# Side-chain swaps in a nanobody against a YdaT domain protein

The target was a bacterial toxin YdaT domain-containing protein, possibly a single domain of it.

Target sequence: MQTISYQDDNYANPGLLKSKNQSSRRAGAAGHVAVREAVEAWQKTLPGRAQETIAQLVVDEWRRRGGRGLQLGDSTRNNRQNIFRWLDNPFNSRRYAGYVAQLAPVIADVMPIEIARQYGLKKGKTKAELVAAASRECSEAKQAALLEAPLHVLEKEVREGIESLMRLMPMDSWGPVLSGVATMLGQCF

Starting nanobody, numbered sequentially rather than by an antibody scheme: DVQLVESGGGLVQAGGSLRLSCAASGFTFSSYTMYWGRQAPGKGREWVSGIEADSDRTAYAKSVKGRFTISRDNAKNTLYLQMNNLKPEDTALYYCARENEDGGGLDYWGQGTQVTVSS

The predicted pose of the binder on its target:
Amino acid sequence: MQTISYQDDNYANPGLLKSKNQSSRRAGAAGHVAVREAVEAWQKTLPGRAQETIAQLVVDEWRRRGGRGLQLGDSTRNNRQNIFRWLDNPFNSRRYAGYVAQLAPVIADVMPIEIARQYGLKKGKTKAELVAAASRECSEAKQAALLEAPLHVLEKEVREGIESLMRLMPMDSWGPVLSGVATMLGQCF
Amino acid sequence: DVQLVESGGGLVQAGGSLRLSCAASGFTFSSYTMYWGRQAPGKGREWVSGIEADSDRTAYAKSVKGRFTISRDNAKNTLYLQMNNLKPEDTALYYCARENEDGGGLDYWGQGTQVTVSS
Repeated sequence: MQTISYQDDNYANPGLLKSKNQSSRRAGAAGHVAVREAVEAWQKTLPGRAQETIAQLVVDEWRRRGGRGLQLGDSTRNNRQNIFRWLDNPFNSRRYAGYVAQLAPVIADVMPIEIARQYGLKKGKTKAELVAAASRECSEAKQAALLEAPLHVLEKEVREGIESLMRLMPMDSWGPVLSGVATMLGQCF
Repeated sequence: DVQLVESGGGLVQAGGSLRLSCAASGFTFSSYTMYWGRQAPGKGREWVSGIEADSDRTAYAKSVKGRFTISRDNAKNTLYLQMNNLKPEDTALYYCARENEDGGGLDYWGQGTQVTVSS
């Protein structure tokens, strides 16, 4: 379940994490930690001056979106130390948590999607990942058929292939497509 | 004019100690959260330690926790960093900085004092 909760002055329960939309901007301590850890993982994938690269990407996109209210100027060196100090949040302040919450959507969008997904900053698979999964699952179903697998194995692999192909479409389309396929197959009888 | 002047750097052997000072002027020193930062050769700036205005709570980067101690003397408008058990990777230009009231950045810096740790 996606962590949903809010952090304001009067949290009712520290363990009350919900997927409700009204508290998505209040990533809270868990959300702040997720952003920090995702950035640390991203940093490990980059050579050289990783933090400066990250800061430049984040600030460029933040400005492109019309960002305001943060002291992020023209110096990449100064912006880097501000962003990473806010992520560290050395005094556990709500101010720094707020700065990170403002930057979090930008950070999630400029980091590699695999990392953003791993740390819960984004949901779902990329289009490329869905296509790769569909290709793999369909190949496995064809292999099971060619190797004359027992029926229960073949049924499983075919089901997985069909499911992976359906995931290439919006869920709104699943019913009509399945109905159409069922009609076609019934006509073959 | 806000001014921050660092001193106390120098050459020291690994395992040694240094005490840095930062003389502040041009603002109400006691009202601001202050930081020590450093910049190693070929690297960007990083925060090292901070001390709050009101509570004198202190915080340390993981790399220096247990070895460095930040303190302040509000009567003398001076920030200190006691550095013990120094390592070659602590070699850097050390600077003090004042936290900006708006937008959370560090907006004033000293010129820095060089600390060089030889093995």

None of these binders was made or assayed, and all structures and binding effects are predictions.

## 1. G104D

Swapping G104 in the binder's CDR3 for aspartate caused a large predicted loss of binding. The glycine backbone had hydrogen-bonded to target R85, W86 and Y99, whereas the mutant could not be placed reliably on the target. Glycine probably allowed a close approach or backbone shape that a side chain disturbed. The starting design remained the baseline, the best design so far.

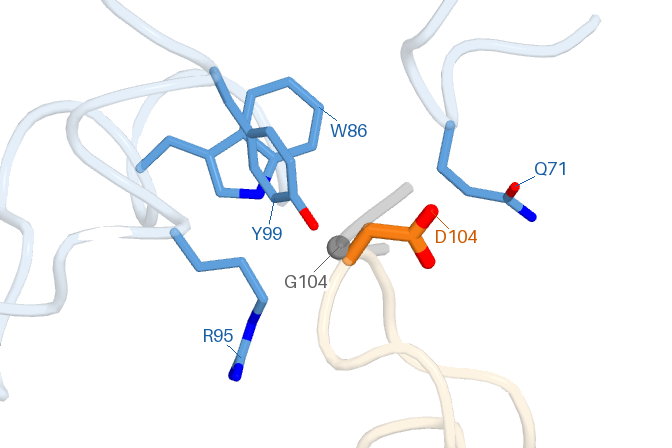
G104D with target Q71, W86, R95 and Y99, showing the old side chain in gray, the new in orange and target residues in blue. Only one of the repeated predictions is pictured each time, with dashes for its possible hydrogen bonds; the text follows the consensus of the predictions, so the two can differ.

## 2. G103V

G103V, one position earlier, left predicted binding about the same. Valine kept the backbone-to-backbone hydrogen bond with target Q71 and added packing against target G69, L70 and Q71. Elsewhere, binder R45 and E101 gained contacts, but binder N100 let go of target Q71, and binder G42 of target R49. These changes may have cancelled out, and the swap was not kept.

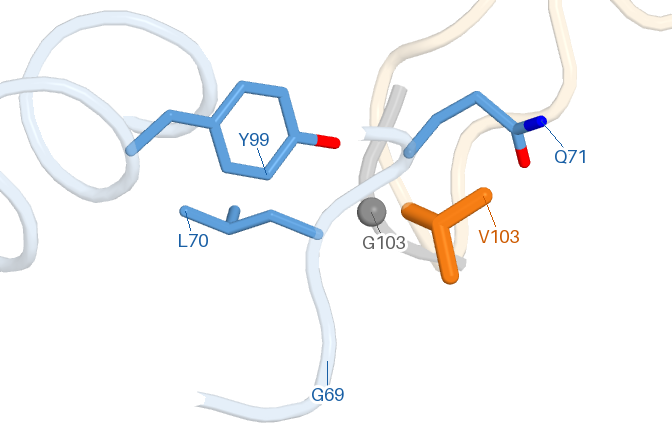
G103V beside target G69, L70, Q71 and Y99.

## 3. G105V

The CDR3 swap G105V was predicted to boost binding. Glycine had offered a backbone hydrogen bond to target Q71, while valine instead rested against target Q71 and N82. Filling that space, and perhaps stiffening a glycine-rich loop, apparently outweighed the contacts given up, including backbone hydrogen bonds from binder G103 to target Q71 and from binder G104 to target Y99. This mutant became the baseline.

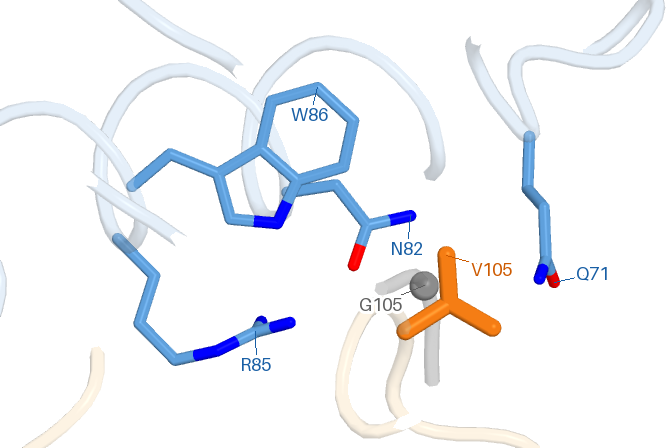
G105V among target Q71, N82, R85 and W86.

## 4. L106Y

With L106Y, also in CDR3, came a large predicted loss. Leucine had lain against target R85, whose long side chain offers a partly nonpolar surface. No dependable binding arrangement emerged with tyrosine, so its contacts were unknown, but a rigid ring may have been too bulky for the site. Leucine stayed.

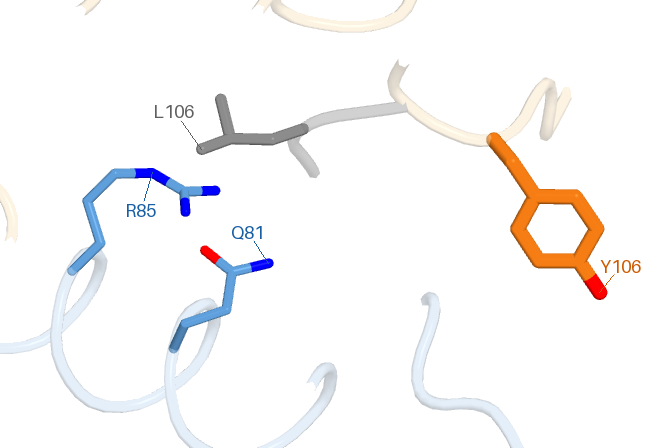
L106Y laid onto the baseline's pose, with target Q81 and R85.

## 5. D102S

D102S made no appreciable difference to predicted binding. Aspartate at this CDR3 position only grazed target Q71, R95 and Y99, and serine did likewise. The negative charge therefore seemed to contribute little, despite the nearby arginine. The baseline was unchanged.

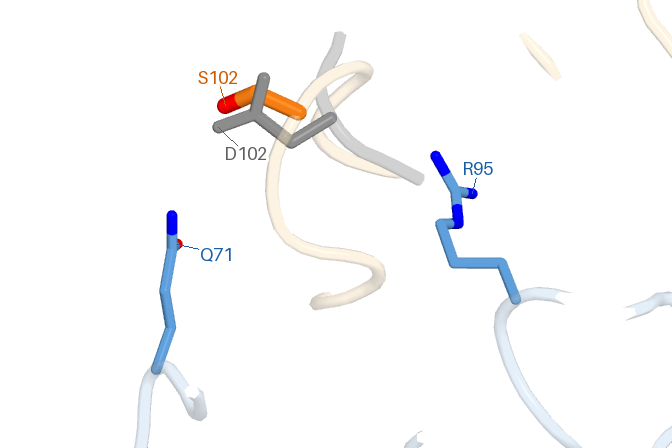
D102S near target Q71 and R95.

## 6. L106F

Replacing binder L106 with phenylalanine was predicted to diminish binding sharply. Leucine's contact with target R85 gave way to a complex too uncertain to interpret. Because phenylalanine lacks tyrosine's hydroxyl and fared similarly, the aromatic ring's size or shape was the likelier problem in both mutants. The swap was dropped.

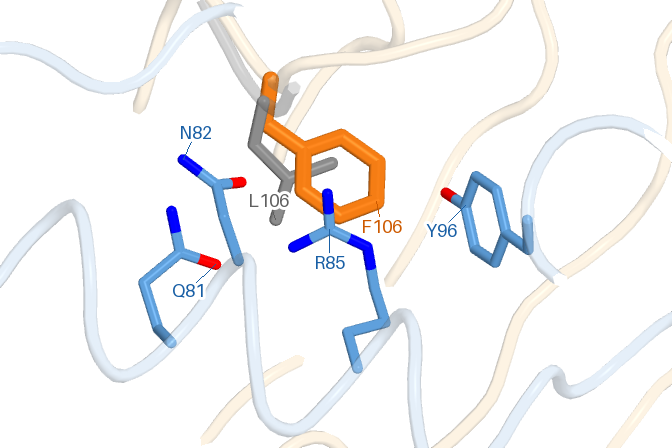
L106F overlaid on the baseline's pose, with target Q81, N82, R85 and Y96.

## 7. Y35E and D102E

Combining Y35E in CDR1 with D102E in CDR3 produced a large predicted loss. Binder Y35 had packed against target R85, P90 and F91, while binder D102 was peripheral. The mutant had no reliable placement and was set aside. Trading a broad ring for a charged group beside proline and phenylalanine was a plausible cause, although neither swap was examined alone.

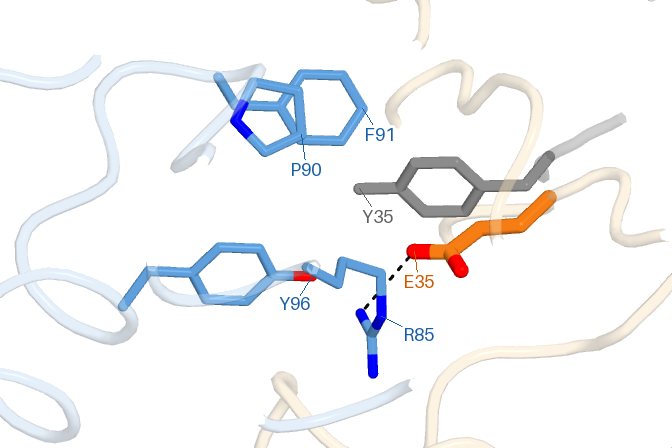
Y35E with target R85, P90, F91 and Y96.

## 8. N100Q and D102L

The CDR3 pair N100Q and D102L was predicted to diminish binding greatly. Glutamine preserved the hydrogen bond that asparagine had made to target Q71. Leucine found no consistent partner where aspartate had made only glancing contact, and binder W109 gained packing against target Q81. These modest changes did not explain the result. Neither swap was retained.

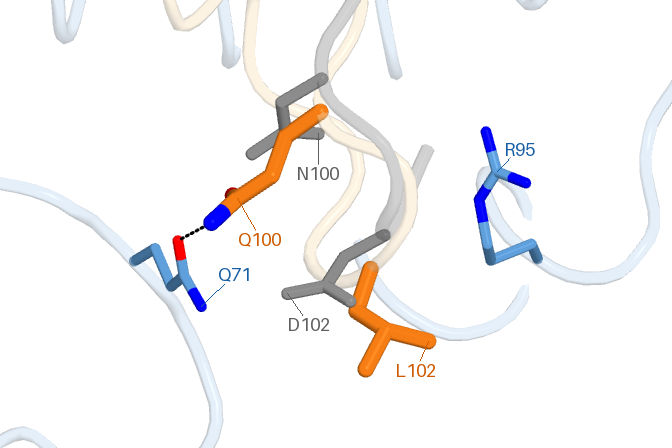
N100Q and D102L near target Q71 and R95.

## 9. E99L and G103Q

A large predicted loss followed when E99L and G103Q were made together in CDR3. Binder E99 had both hydrogen-bonded to and leaned on target Y96, whereas binder G103 only brushed target R95 and Y99. Leucine's side chain cannot supply that hydrogen bond, and glutamine might have crowded the loop. Without a trustworthy model of the complex, or separate mutants, the cause stayed open. The baseline stood.

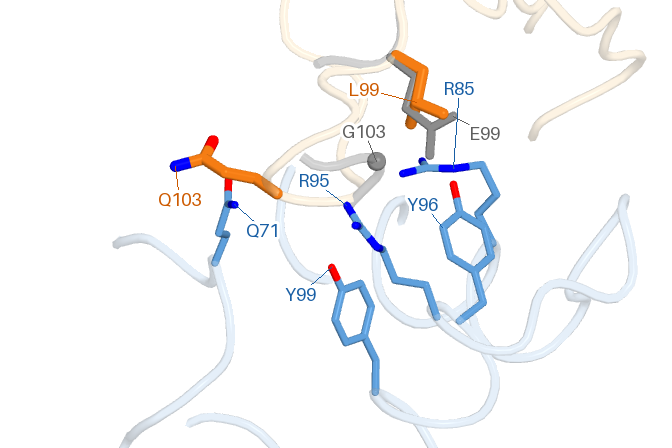
E99L and G103Q laid onto the baseline's pose, with target Q71, R85, R95, Y96 and Y99.

## 10. Y35Q and V105T

Together, Y35Q and V105T were predicted to diminish binding severely. In the baseline, binder Y35 met target R85, P90 and F91, and binder V105 met target Q71 and N82. The mutant's contacts could not be assigned with confidence. Both swaps replaced nonpolar packing surface with polar groups, so either or both could have been responsible, and both were discarded.

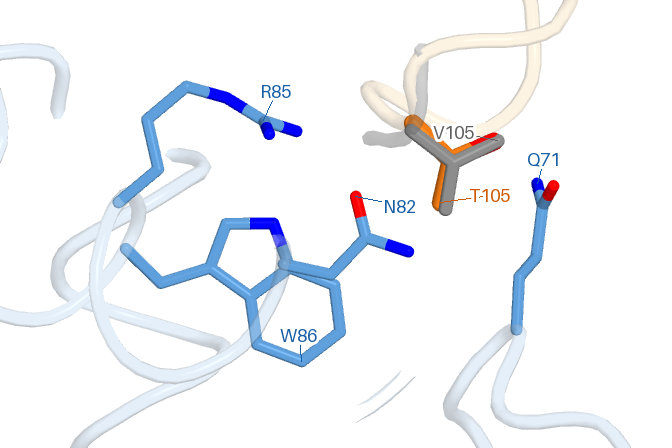
V105T superimposed on the baseline's pose, with target Q71, N82, R85 and W86.

## 11. G103T

Threonine in place of binder G103 gave a predicted gain. Where glycine had skimmed target R95 and Y99, threonine packed against target Q71. Binder G104 also recovered its backbone hydrogen bond to target Y99, although binder N100 lost its bond to target Q71.

A small branched side chain may have settled the loop against the target. Similarly shaped valine had been neutral here, but that comparison preceded G105V, so either the background or threonine's hydroxyl could account for the difference. G103T joined G105V in the baseline.

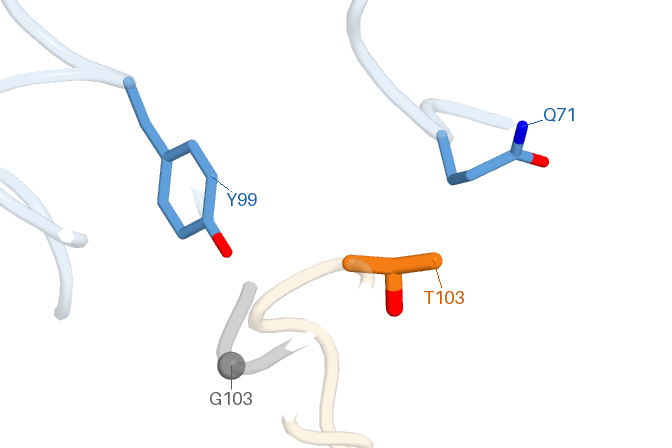
G103T with target Q71 and Y99, the previous binder laid onto the new pose.

## 12. G50F and E52Y

In CDR2, the double swap G50F and E52Y led to a large predicted loss. Binder G50 had been at the fringe of target F91, and binder E52 had packed against it. Aromatic rings might seem natural partners for phenylalanine, yet the mutant found no convincing fit. The added bulk at one or both positions possibly exceeded the available room. Neither swap was carried forward.

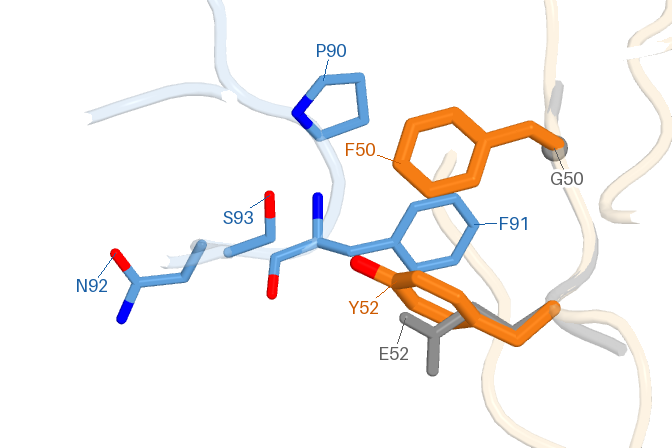
G50F and E52Y overlaid on the baseline's pose, with target P90, F91, N92 and S93.

## 13. Y35L

On its own, Y35L was predicted to diminish binding steeply. Tyrosine had spanned target R85 and F91 and hydrogen-bonded to target Y96, but leucine scarcely reached target R85, and the binder shifted position. Binder T33 picked up target F91, and binder E99 formed a salt bridge with target R85, while binder W47, E101 and G104 each lost a contact. Hydrophobicity alone thus appeared insufficient without the ring's reach and flat face. The baseline was kept.

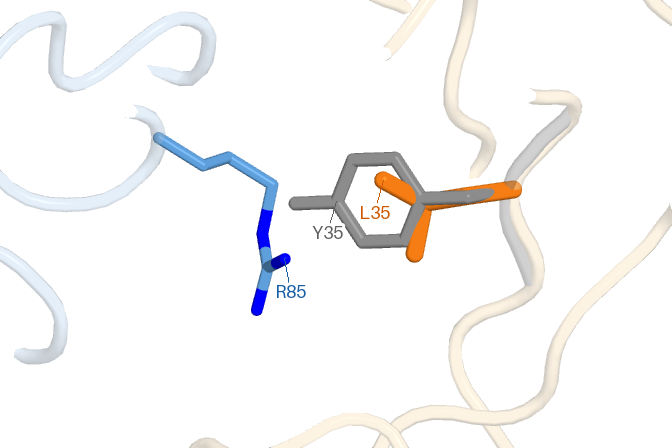
Y35L with target R85, the previous binder laid onto the new pose.

## 14. Y35F and D102S

Pairing Y35F with D102S yielded a predicted gain. Phenylalanine maintained the packing against target R85 and F91 while giving up the hydrogen bond to target Y96. Serine, like aspartate before it, hardly met target Y99, and binder T33 gained contact with target F91.

D102S alone had been neutral on an earlier baseline, which pointed tentatively to Y35F, though that swap was never examined by itself. The ring at binder position 35 seemed to matter more than its hydroxyl. Both swaps entered the baseline.

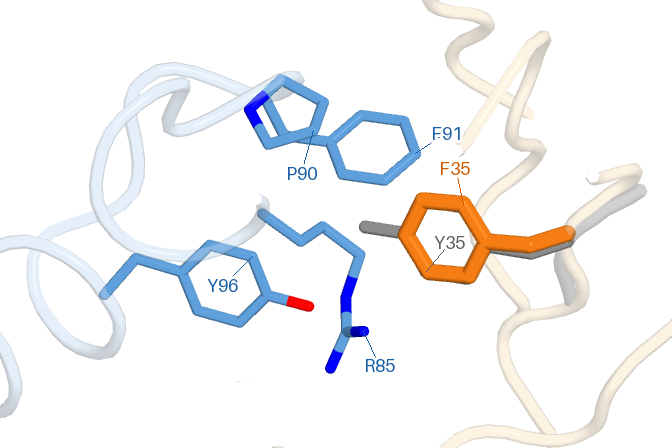
Y35F among target R85, P90, F91 and Y96.

## 15. G104Y

For G104Y in CDR3, the outcome was a large predicted loss. Tyrosine kept the backbone hydrogen bonds to target R85 and W86 and added packing against target R95, Y96 and Y99. The backbone bond to target Y99 passed to binder T103. However, target R95 lost both its salt bridge with binder E99 and its hydrogen bond with the backbone of binder E101, and binder T33 parted from target F91.

The ring probably displaced interactions worth more than those it added. As with aspartate, a side chain here seemed hard to accommodate, and glycine stayed.

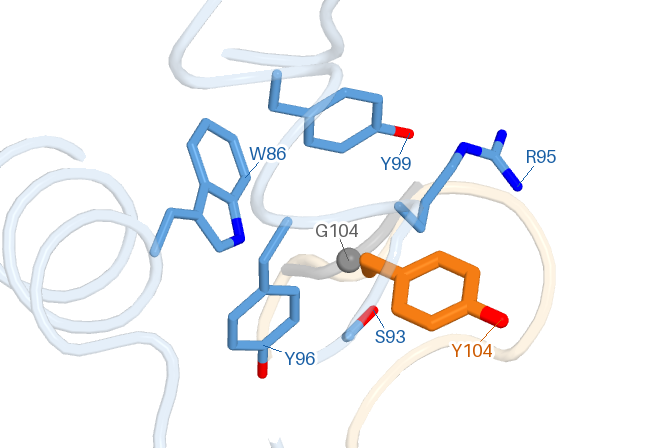
G104Y with target W86, S93, R95, Y96 and Y99.

## The final design

The best design overall was mutant 14, carrying Y35F, D102S, G103T and G105V. It showed a large predicted gain over the start, and its interface was modelled with confidence.

Final sequence: DVQLVESGGGLVQAGGSLRLSCAASGFTFSSYTMFWGRQAPGKGREWVSGIEADSDRTAYAKSVKGRFTISRDNAKNTLYLQMNNLKPEDTALYYCARENESTGVLDYWGQGTQVTVSS

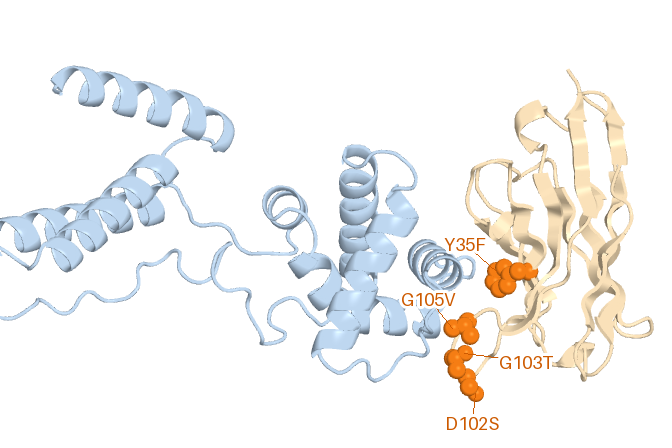
The whole final complex, with the target in pale blue, the binder in pale orange and side chains that differ from the start as orange spheres.

## What this target wants from a binder

The predictions favored close packing around target R85, P90 and F91. Binder F35 and framework W47 covered this patch, with W47 also hydrogen-bonding to target D88, while binder T33, E52, R57 and A59 surrounded target F91. Binder position 35 did best with an aromatic ring, and a hydroxyl appeared dispensable.

In CDR3, they favored small branched residues on either side of a glycine. Binder T103 packed against target Q71, and binder V105 against target Q71, N82 and W86. Between them, the G104 backbone hydrogen-bonded to target R85, W86 and Y99. Leucine suited binder position 106, against target R85. Acidic binder E99 paired with target R95 and Y96, although its contribution was never isolated, while peripheral binder position 102 accepted aspartate or serine.

The predictions argued against replacing binder G104, putting a ring at position 106 or shrinking position 35 to leucine. Less conclusively, because the swaps came in pairs, they also disfavored glutamate or glutamine at 35, leucine at 99, threonine at 105, N100Q with D102L, and aromatic bulk at 50 and 52.